Q: What is the starting design, and how does it sit on its target?

A: It is an 87-residue minibinder with three helices, and it has no reliably predicted position on its target, acyl carrier protein from Pseudomonadota. All structures and binding outcomes here come from a prediction model, not from measurement.

Target: MNASDLDKVRGFVAGMLRDHDDHGAFSDSESLIKVGRLDSLSVVKLVTFLEGDFAVDFGEVEFDPQRLDSVNGIAAVIEEYRALH

Starting binder: DEDEEDEDEDIEEILFDLAIIKKRFRKGNNLGEVREAVKRLLKRVRKFMKNRNDDDDDDEDILRFLFRKLENLLEEVDEKLEEEEEQ

Predicted structure:
Amino acid sequence: MNASDLDKVRGFVAGMLRDHDDHGAFSDSESLIKVGRLDSLSVVKLVTFLEGDFAVDFGEVEFDPQRLDSVNGIAAVIEEYRALH
Amino acid sequence: DEDEEDEDEDIEEILFDLAIIKKRFRKGNNLGEVREAVKRLLKRVRKFMKNRNDDDDDDEDILRFLFRKLENLLEEVDEKLEEEEEQ
Repeated sequence: MNASDLDKVRGFVAGMLRDHDDHGAFSDSESLIKVGRLDSLSVVKLVTFLEGDFAVDFGEVEFDPQRLDSVNGIAAVIEEYRALH
Repeated sequence: DEDEEDEDEDIEEILFDLAIIKKRFRKGNNLGEVREAVKRLLKRVRKFMKNRNDDDDDDEDILRFLFRKLENLLEEVDEKLEEEEEQ
């Protein structure tokens, strides 16, 4: 995944965190949903983001909401989808 | 005498079930069962939307998007079923 795509993912995550009044820094590997920095509706936002910005089809990749728990997990879903196309 | 241990829908379970339904649809087997599964999932999303307060427009927009995606999937399943019935 190129740096521009990672910046899009980080920016979207930062935006969701701001919606939760969370302005703290986060790493690419850090858990966001399991630790409570984001809620379960954030998963819907992530799905919408991935389908809209990266054309990911969750019928083709193995869908596991826990994979969307970090920037690295989100990036892995995008890369898995791209490998199929 | 509680027959609903968990009345609230878990959005992660809805998304997981959606992925399973999309896999079943791609395989093309038992499309009648796929259709009924999509209809049940639509009811679960509609219930989830009703249980949410209108406190956050962003949440409502996201749930409407999910609901519309499920409606589109149902139309695709119905179209595929009609094609099979014509064969």

Q: What happens with p.Leu15Thr, p.Lys22Met and p.Arg26Lys together in the binder's first helix?

A: None of the old residues has a known partner. Computed binding goes down from the start, and the variant finds no dependable placement either.

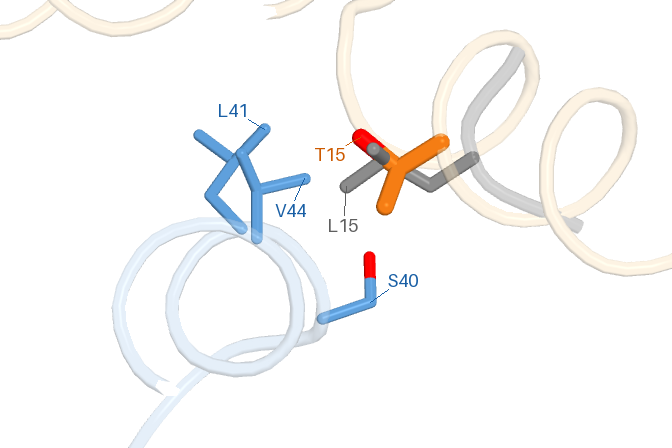
The p.Leu15Thr site near target Ser40, Leu41 and Val44, with the old side chain gray, the new one orange and target residues blue. The close-ups each come from a single predicted structure, whose polar contacts are dashed; the discussion ignores those that don't recur across predictions.

Q: And p.Leu15Ala with p.Arg26Glu?

A: These shorten one side chain and reverse the charge of another, neither with established contacts. The variant scores below the start in the prediction, with its position still uncertain.

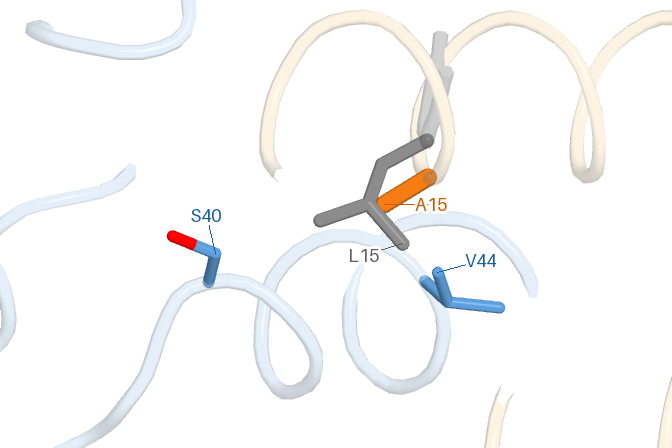
The p.Leu15Ala site near target Ser40 and Val44.

Q: What about p.Ile11Met, p.Arg26Glu and p.Arg52Met?

A: Ile11 and Arg26 lie in the binder's first helix and Arg52 in a loop, all without assignable partners. This variant is less likely to bind, by the model, and offers no reliable interface to explain why.

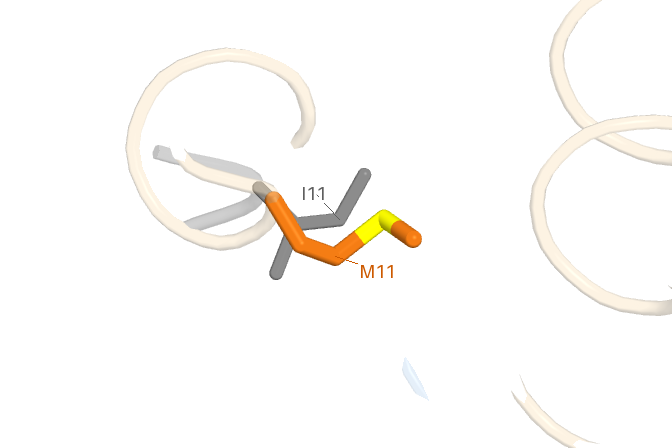
The p.Ile11Met site, with no target residue close enough to draw.

Q: How do p.Leu15Met, p.Lys23Gln and p.Phe48Tyr fare?

A: They reach across the binder's first and second helices, again at sites with no known contacts. Together they are expected to reduce affinity, and the placement stays unresolved.

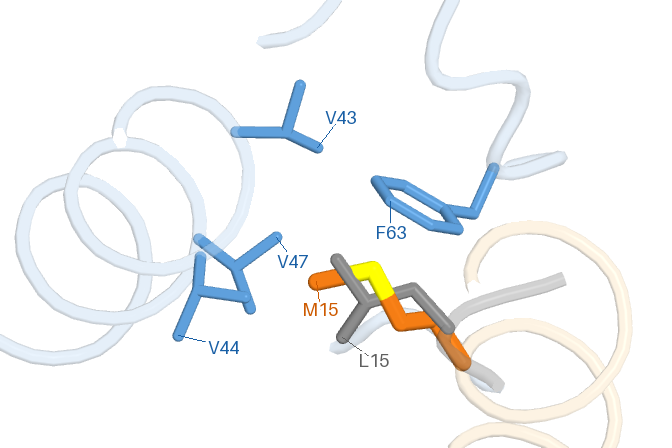
The p.Leu15Met site near target Val43, Val44, Val47 and Phe63.

Q: And p.Phe16Trp, p.Arg26Glu and p.Asp59Pro?

A: The old residues, in the first and third helices, have no defined partners. Computed binding falls, still without a trustworthy pose. Proline can disrupt a helix, but its effect cannot be separated from the others.

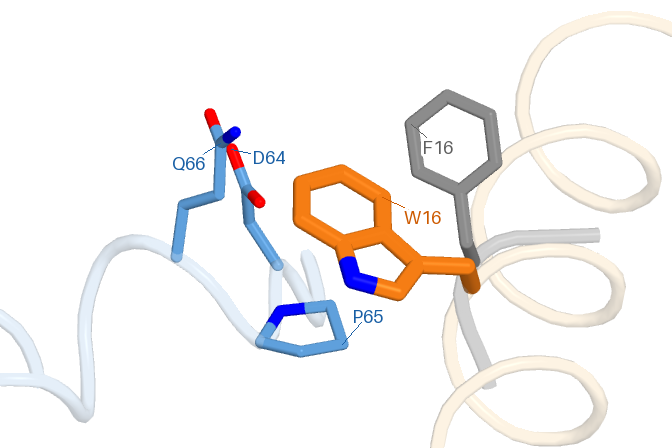
The p.Phe16Trp site near target Asp64, Pro65 and Gln66.

Q: What does p.Arg26Tyr do alone?

A: It trades a positive charge with no known partner for an aromatic ring. The model scores it below the start and cannot place it securely. Every variant replacing Arg26 has fared worse, though only this one isolates the position.

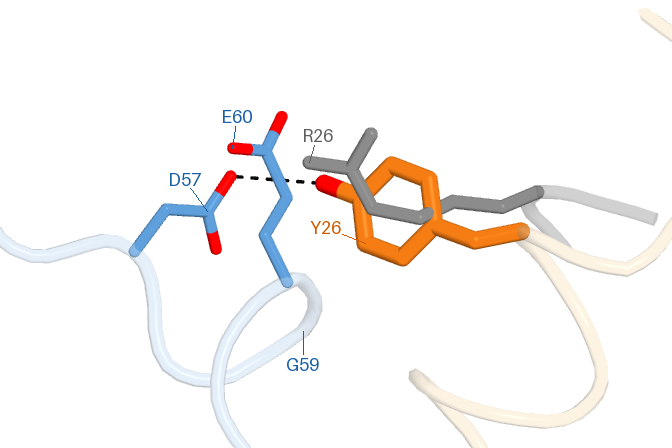
The p.Arg26Tyr site near target Asp57, Gly59 and Glu60.

Q: What about p.Phe16Leu?

A: Phe16, in the first helix, likewise has no assignable contacts. With leucine, computed binding goes up, and this becomes the working design, the basis for further mutations and comparisons. A credible pose appears, with binder Leu16 against Phe63 and Pro65 in a target loop. The smaller hydrophobic side chain probably fits there more easily.

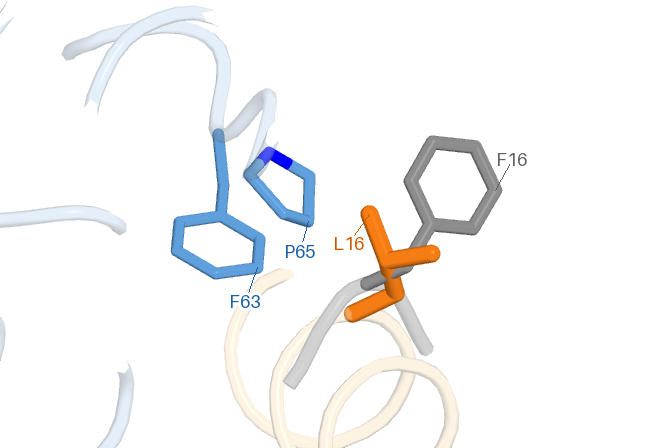
The p.Phe16Leu site beside target Phe63 and Pro65.

Q: What does p.Lys22Leu change?

A: Binder Lys22 forms a salt bridge with target Glu51. Replacing it is expected to enhance affinity, so the mutation is kept. The pose shifts, bringing binder Leu22 and Leu18 onto target Phe63 and pairing binder Lys23 with target Glu62, while some earlier packing is lost. Covering the exposed aromatic ring may be worth more than the old bridge.

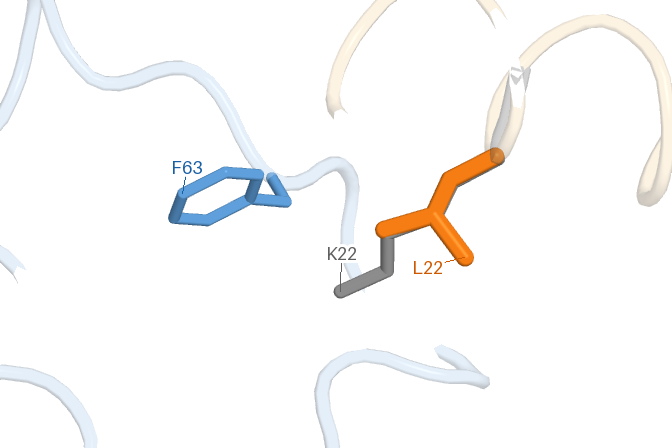
The p.Lys22Leu site beside target Phe63.

Q: And p.Leu15Asn?

A: Binder Leu15 nestles among target Val43, Val44, Phe63 and Pro65. The variant is far less likely to bind, by the model, and is dropped. The pose is no longer dependable, presumably because a polar amide suits this greasy patch poorly.

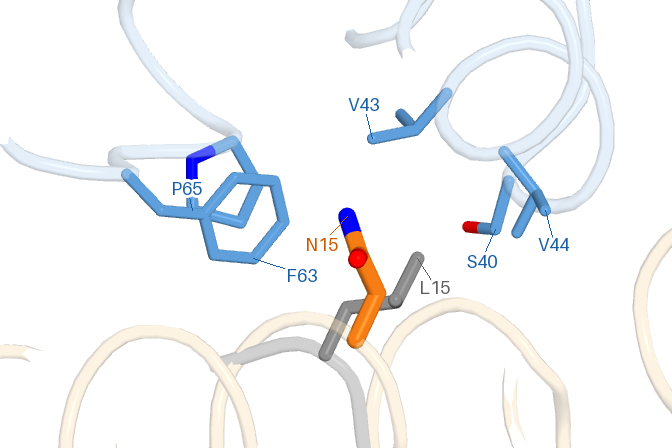
The p.Leu15Asn site among target Ser40, Val43, Val44, Phe63 and Pro65.

Q: What happens with p.Lys69Glu?

A: Lys69, in the binder's third helix, makes a salt bridge with target Glu51. Computed binding drops steeply, so lysine stays. The variant cannot be placed reliably, probably because attraction to Glu51 has become repulsion.

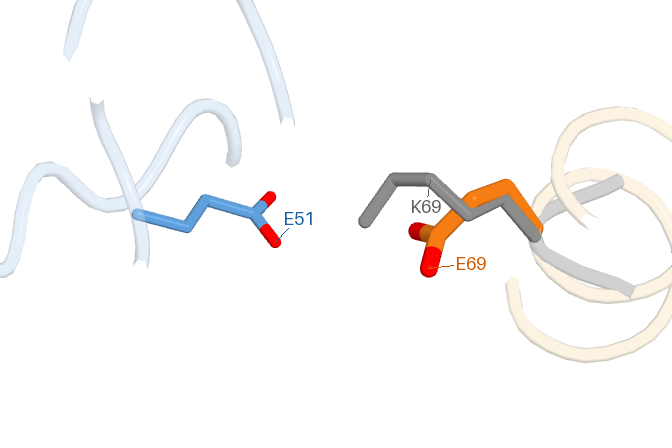
The p.Lys69Glu site beside target Glu51.

Q: How do p.Glu12Met, p.Val45Thr and p.Asp58Glu fare together?

A: Binder Glu12 only grazes target Ser40, while Val45 in the second helix and Asp58 in the third make no lasting contact. The variant scores far above the working design in the prediction and replaces it.

Binder Met12 now rests on target Ser40, and binder Glu58 forms a salt bridge with target Lys45, though it also nears the like-charged Asp19. Binder Asp8 gains hydrogen bonds to target Ser40, while Thr45 stays out of the interface. Longer reach at positions 12 and 58 may help, but no single mutation can take the credit.

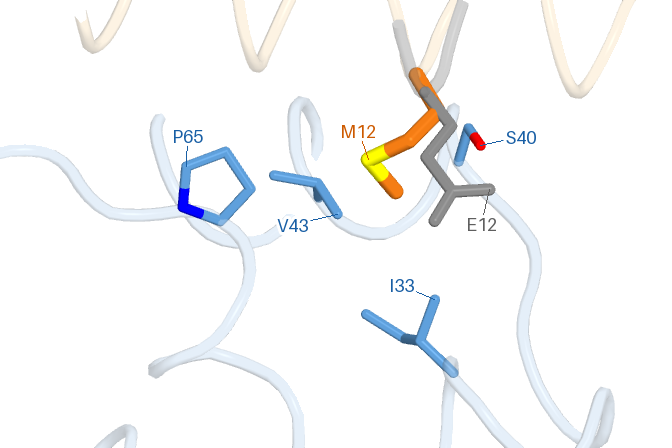
The p.Glu12Met site near target Ile33, Ser40, Val43 and Pro65.

Q: What about p.Phe65Ile?

A: Phe65, in the binder's third helix, lies against target Val44 and Thr48. Computed binding rises, and isoleucine is carried forward. It touches only Val44, so the contacts do not explain the gain, though less bulk may let the helices settle together.

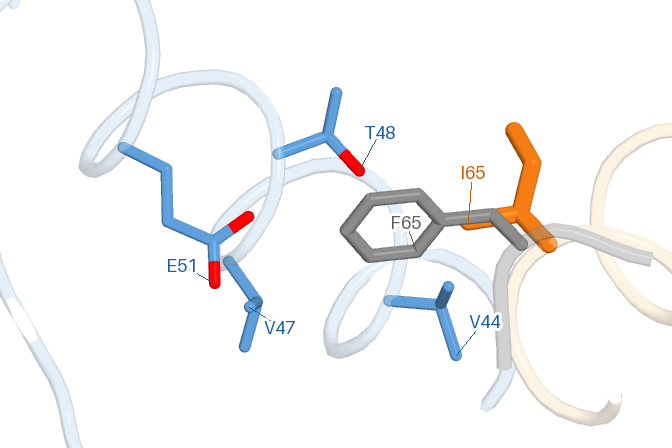
The p.Phe65Ile site near target Val44, Val47, Thr48 and Glu51.

Q: And p.Asp8Lys with p.Ala19Leu?

A: Binder Asp8 hydrogen bonds to target Ser40 while sitting near the negative Asp39, and binder Ala19 touches target Phe63. The pair is expected to reduce affinity greatly and is set aside. Lys8 forms a salt bridge with target Asp39 and touches Leu41, and Leu19 reaches target Phe58 as well as Phe63. However, the hydrogen bonds to Ser40 vanish. That may be the cost, though either mutation could contribute.

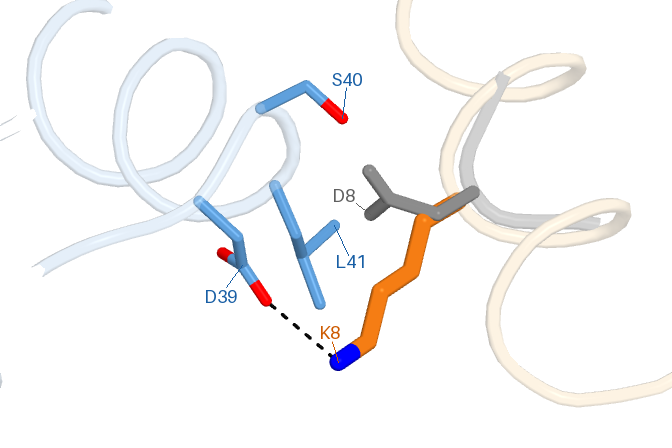
The p.Asp8Lys site beside target Asp39, Ser40 and Leu41.

Q: What does p.Ala19Phe do by itself?

A: It puts a large ring where binder alanine touches only target Phe63. The model scores the variant below the working design, which stands. Phe19 contacts target Val47, Phe58 and Phe63, but binder Asp8 loses its hydrogen bond to the backbone of target Ser40. A gain at one end of the helix may disturb the other.

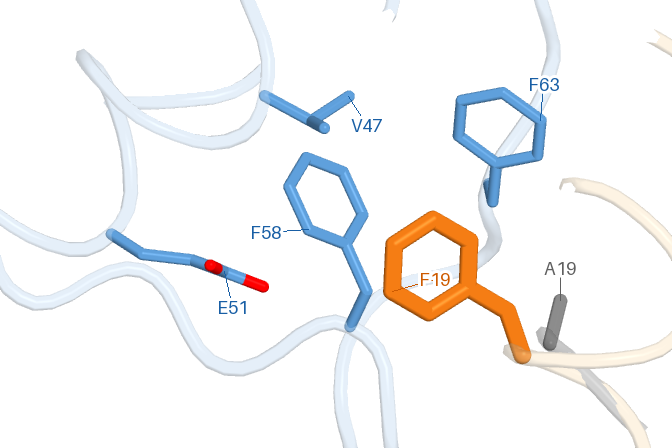
The p.Ala19Phe site near target Val47, Glu51, Phe58 and Phe63.

Q: What if p.Asp10Leu accompanies p.Ala19Phe?

A: Asp10, also in the binder's first helix, has no persistent target contact, and Ala19 again starts against target Phe63. This variant is more likely to bind, by the model, and both mutations join the working design.

Phe19 meets the same three residues, and this time Asp8 keeps its hydrogen bond to the target's Ser40 backbone. Since Phe19 alone fared worse, Leu10 makes the difference, yet it stays off the target. Its effect is presumably indirect, perhaps steadying the helix or thinning the binder's dense negative charge.

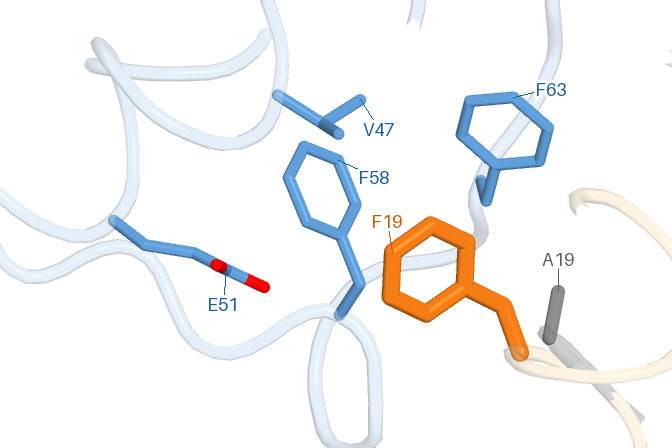
The p.Ala19Phe site in the paired variant, near target Val47, Glu51, Phe58 and Phe63.

Q: How does p.Asp8Lys fare alone?

A: Binder Asp8 still hydrogen bonds to target Ser40, close to Asp39. Computed binding goes down, so aspartate remains. Lys8 again pairs with target Asp39 and touches Leu41, but the hydrogen bonds go, along with some packing by binder Ile11, Met12 and Leu15. Both lysine variants suggest that anchoring to Ser40 matters more than relieving the charge repulsion.

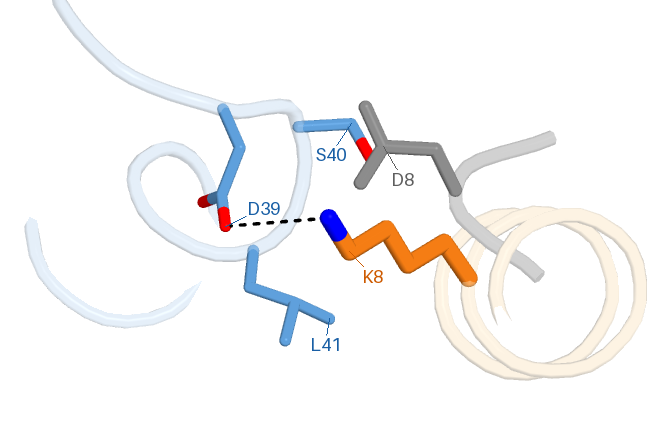
The lone p.Asp8Lys mutation beside target Asp39, Ser40 and Leu41.

Q: And p.Leu15Phe?

A: Binder Leu15 now sits against target Val43, Val44 and Phe63. Phenylalanine is expected to reduce affinity sharply and is not kept. It retains those partners and adds Val47, but binder Asp8 loses its hydrogen bonds to target Ser40. The ring is probably too bulky to leave the helix seated as before.

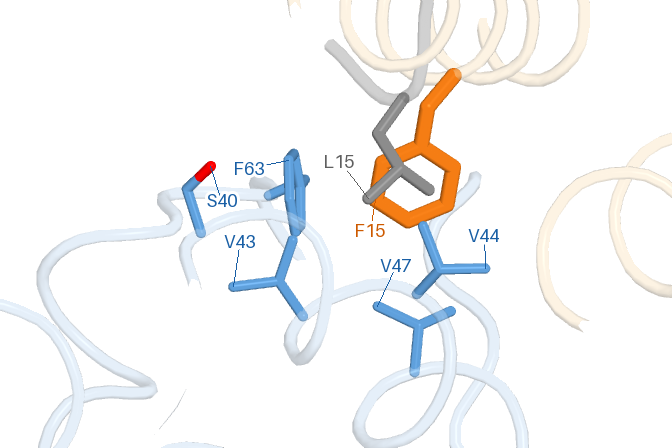
The p.Leu15Phe site among target Ser40, Val43, Val44, Val47 and Phe63.

Q: Which design comes out best overall?

A: The one carrying p.Asp10Leu, p.Glu12Met, p.Phe16Leu, p.Ala19Phe, p.Lys22Leu, p.Val45Thr, p.Asp58Glu and p.Phe65Ile. Its computed binding is far above the start's, and its interface is confidently predicted.

Final binder: DEDEEDEDELIMEILLDLFIILKRFRKGNNLGEVREAVKRLLKRTRKFMKNRNDDDDEDEDILRILFRKLENLLEEVDEKLEEEEEQ

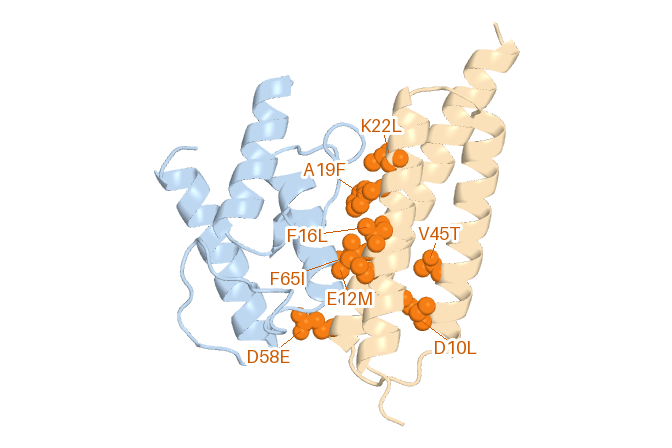
The final complex, with the target pale blue, the binder pale orange and side chains that differ from the start as orange spheres.

Q: What does this target want from a binder?

A: The predictions favor a hydrophobic face covering the target's helical Leu41, Val43, Val44 and Val47 and its loop residues Phe58, Phe63 and Pro65. The binder's first helix supplies Ile11, Met12, Leu15, Leu16 and Phe19, with Leu22 ending up against target Gly59. Its third helix adds Ile62, Leu63 and Leu66. Size matters: leucine is favored over phenylalanine at 15 and 16, isoleucine over phenylalanine at 65, and Phe19 helps only alongside Leu10.

Around that core, the predictions favor binder Asp8 hydrogen bonding to target Ser40 and binder Lys69 pairing with target Glu51. Binder Arg26 and Glu58 add salt bridges to target Asp57 and Lys45. They disfavor a polar or oversized side chain at binder position 15, a negative charge at 69, and extra contacts gained at the expense of the hydrogen bonds to target Ser40.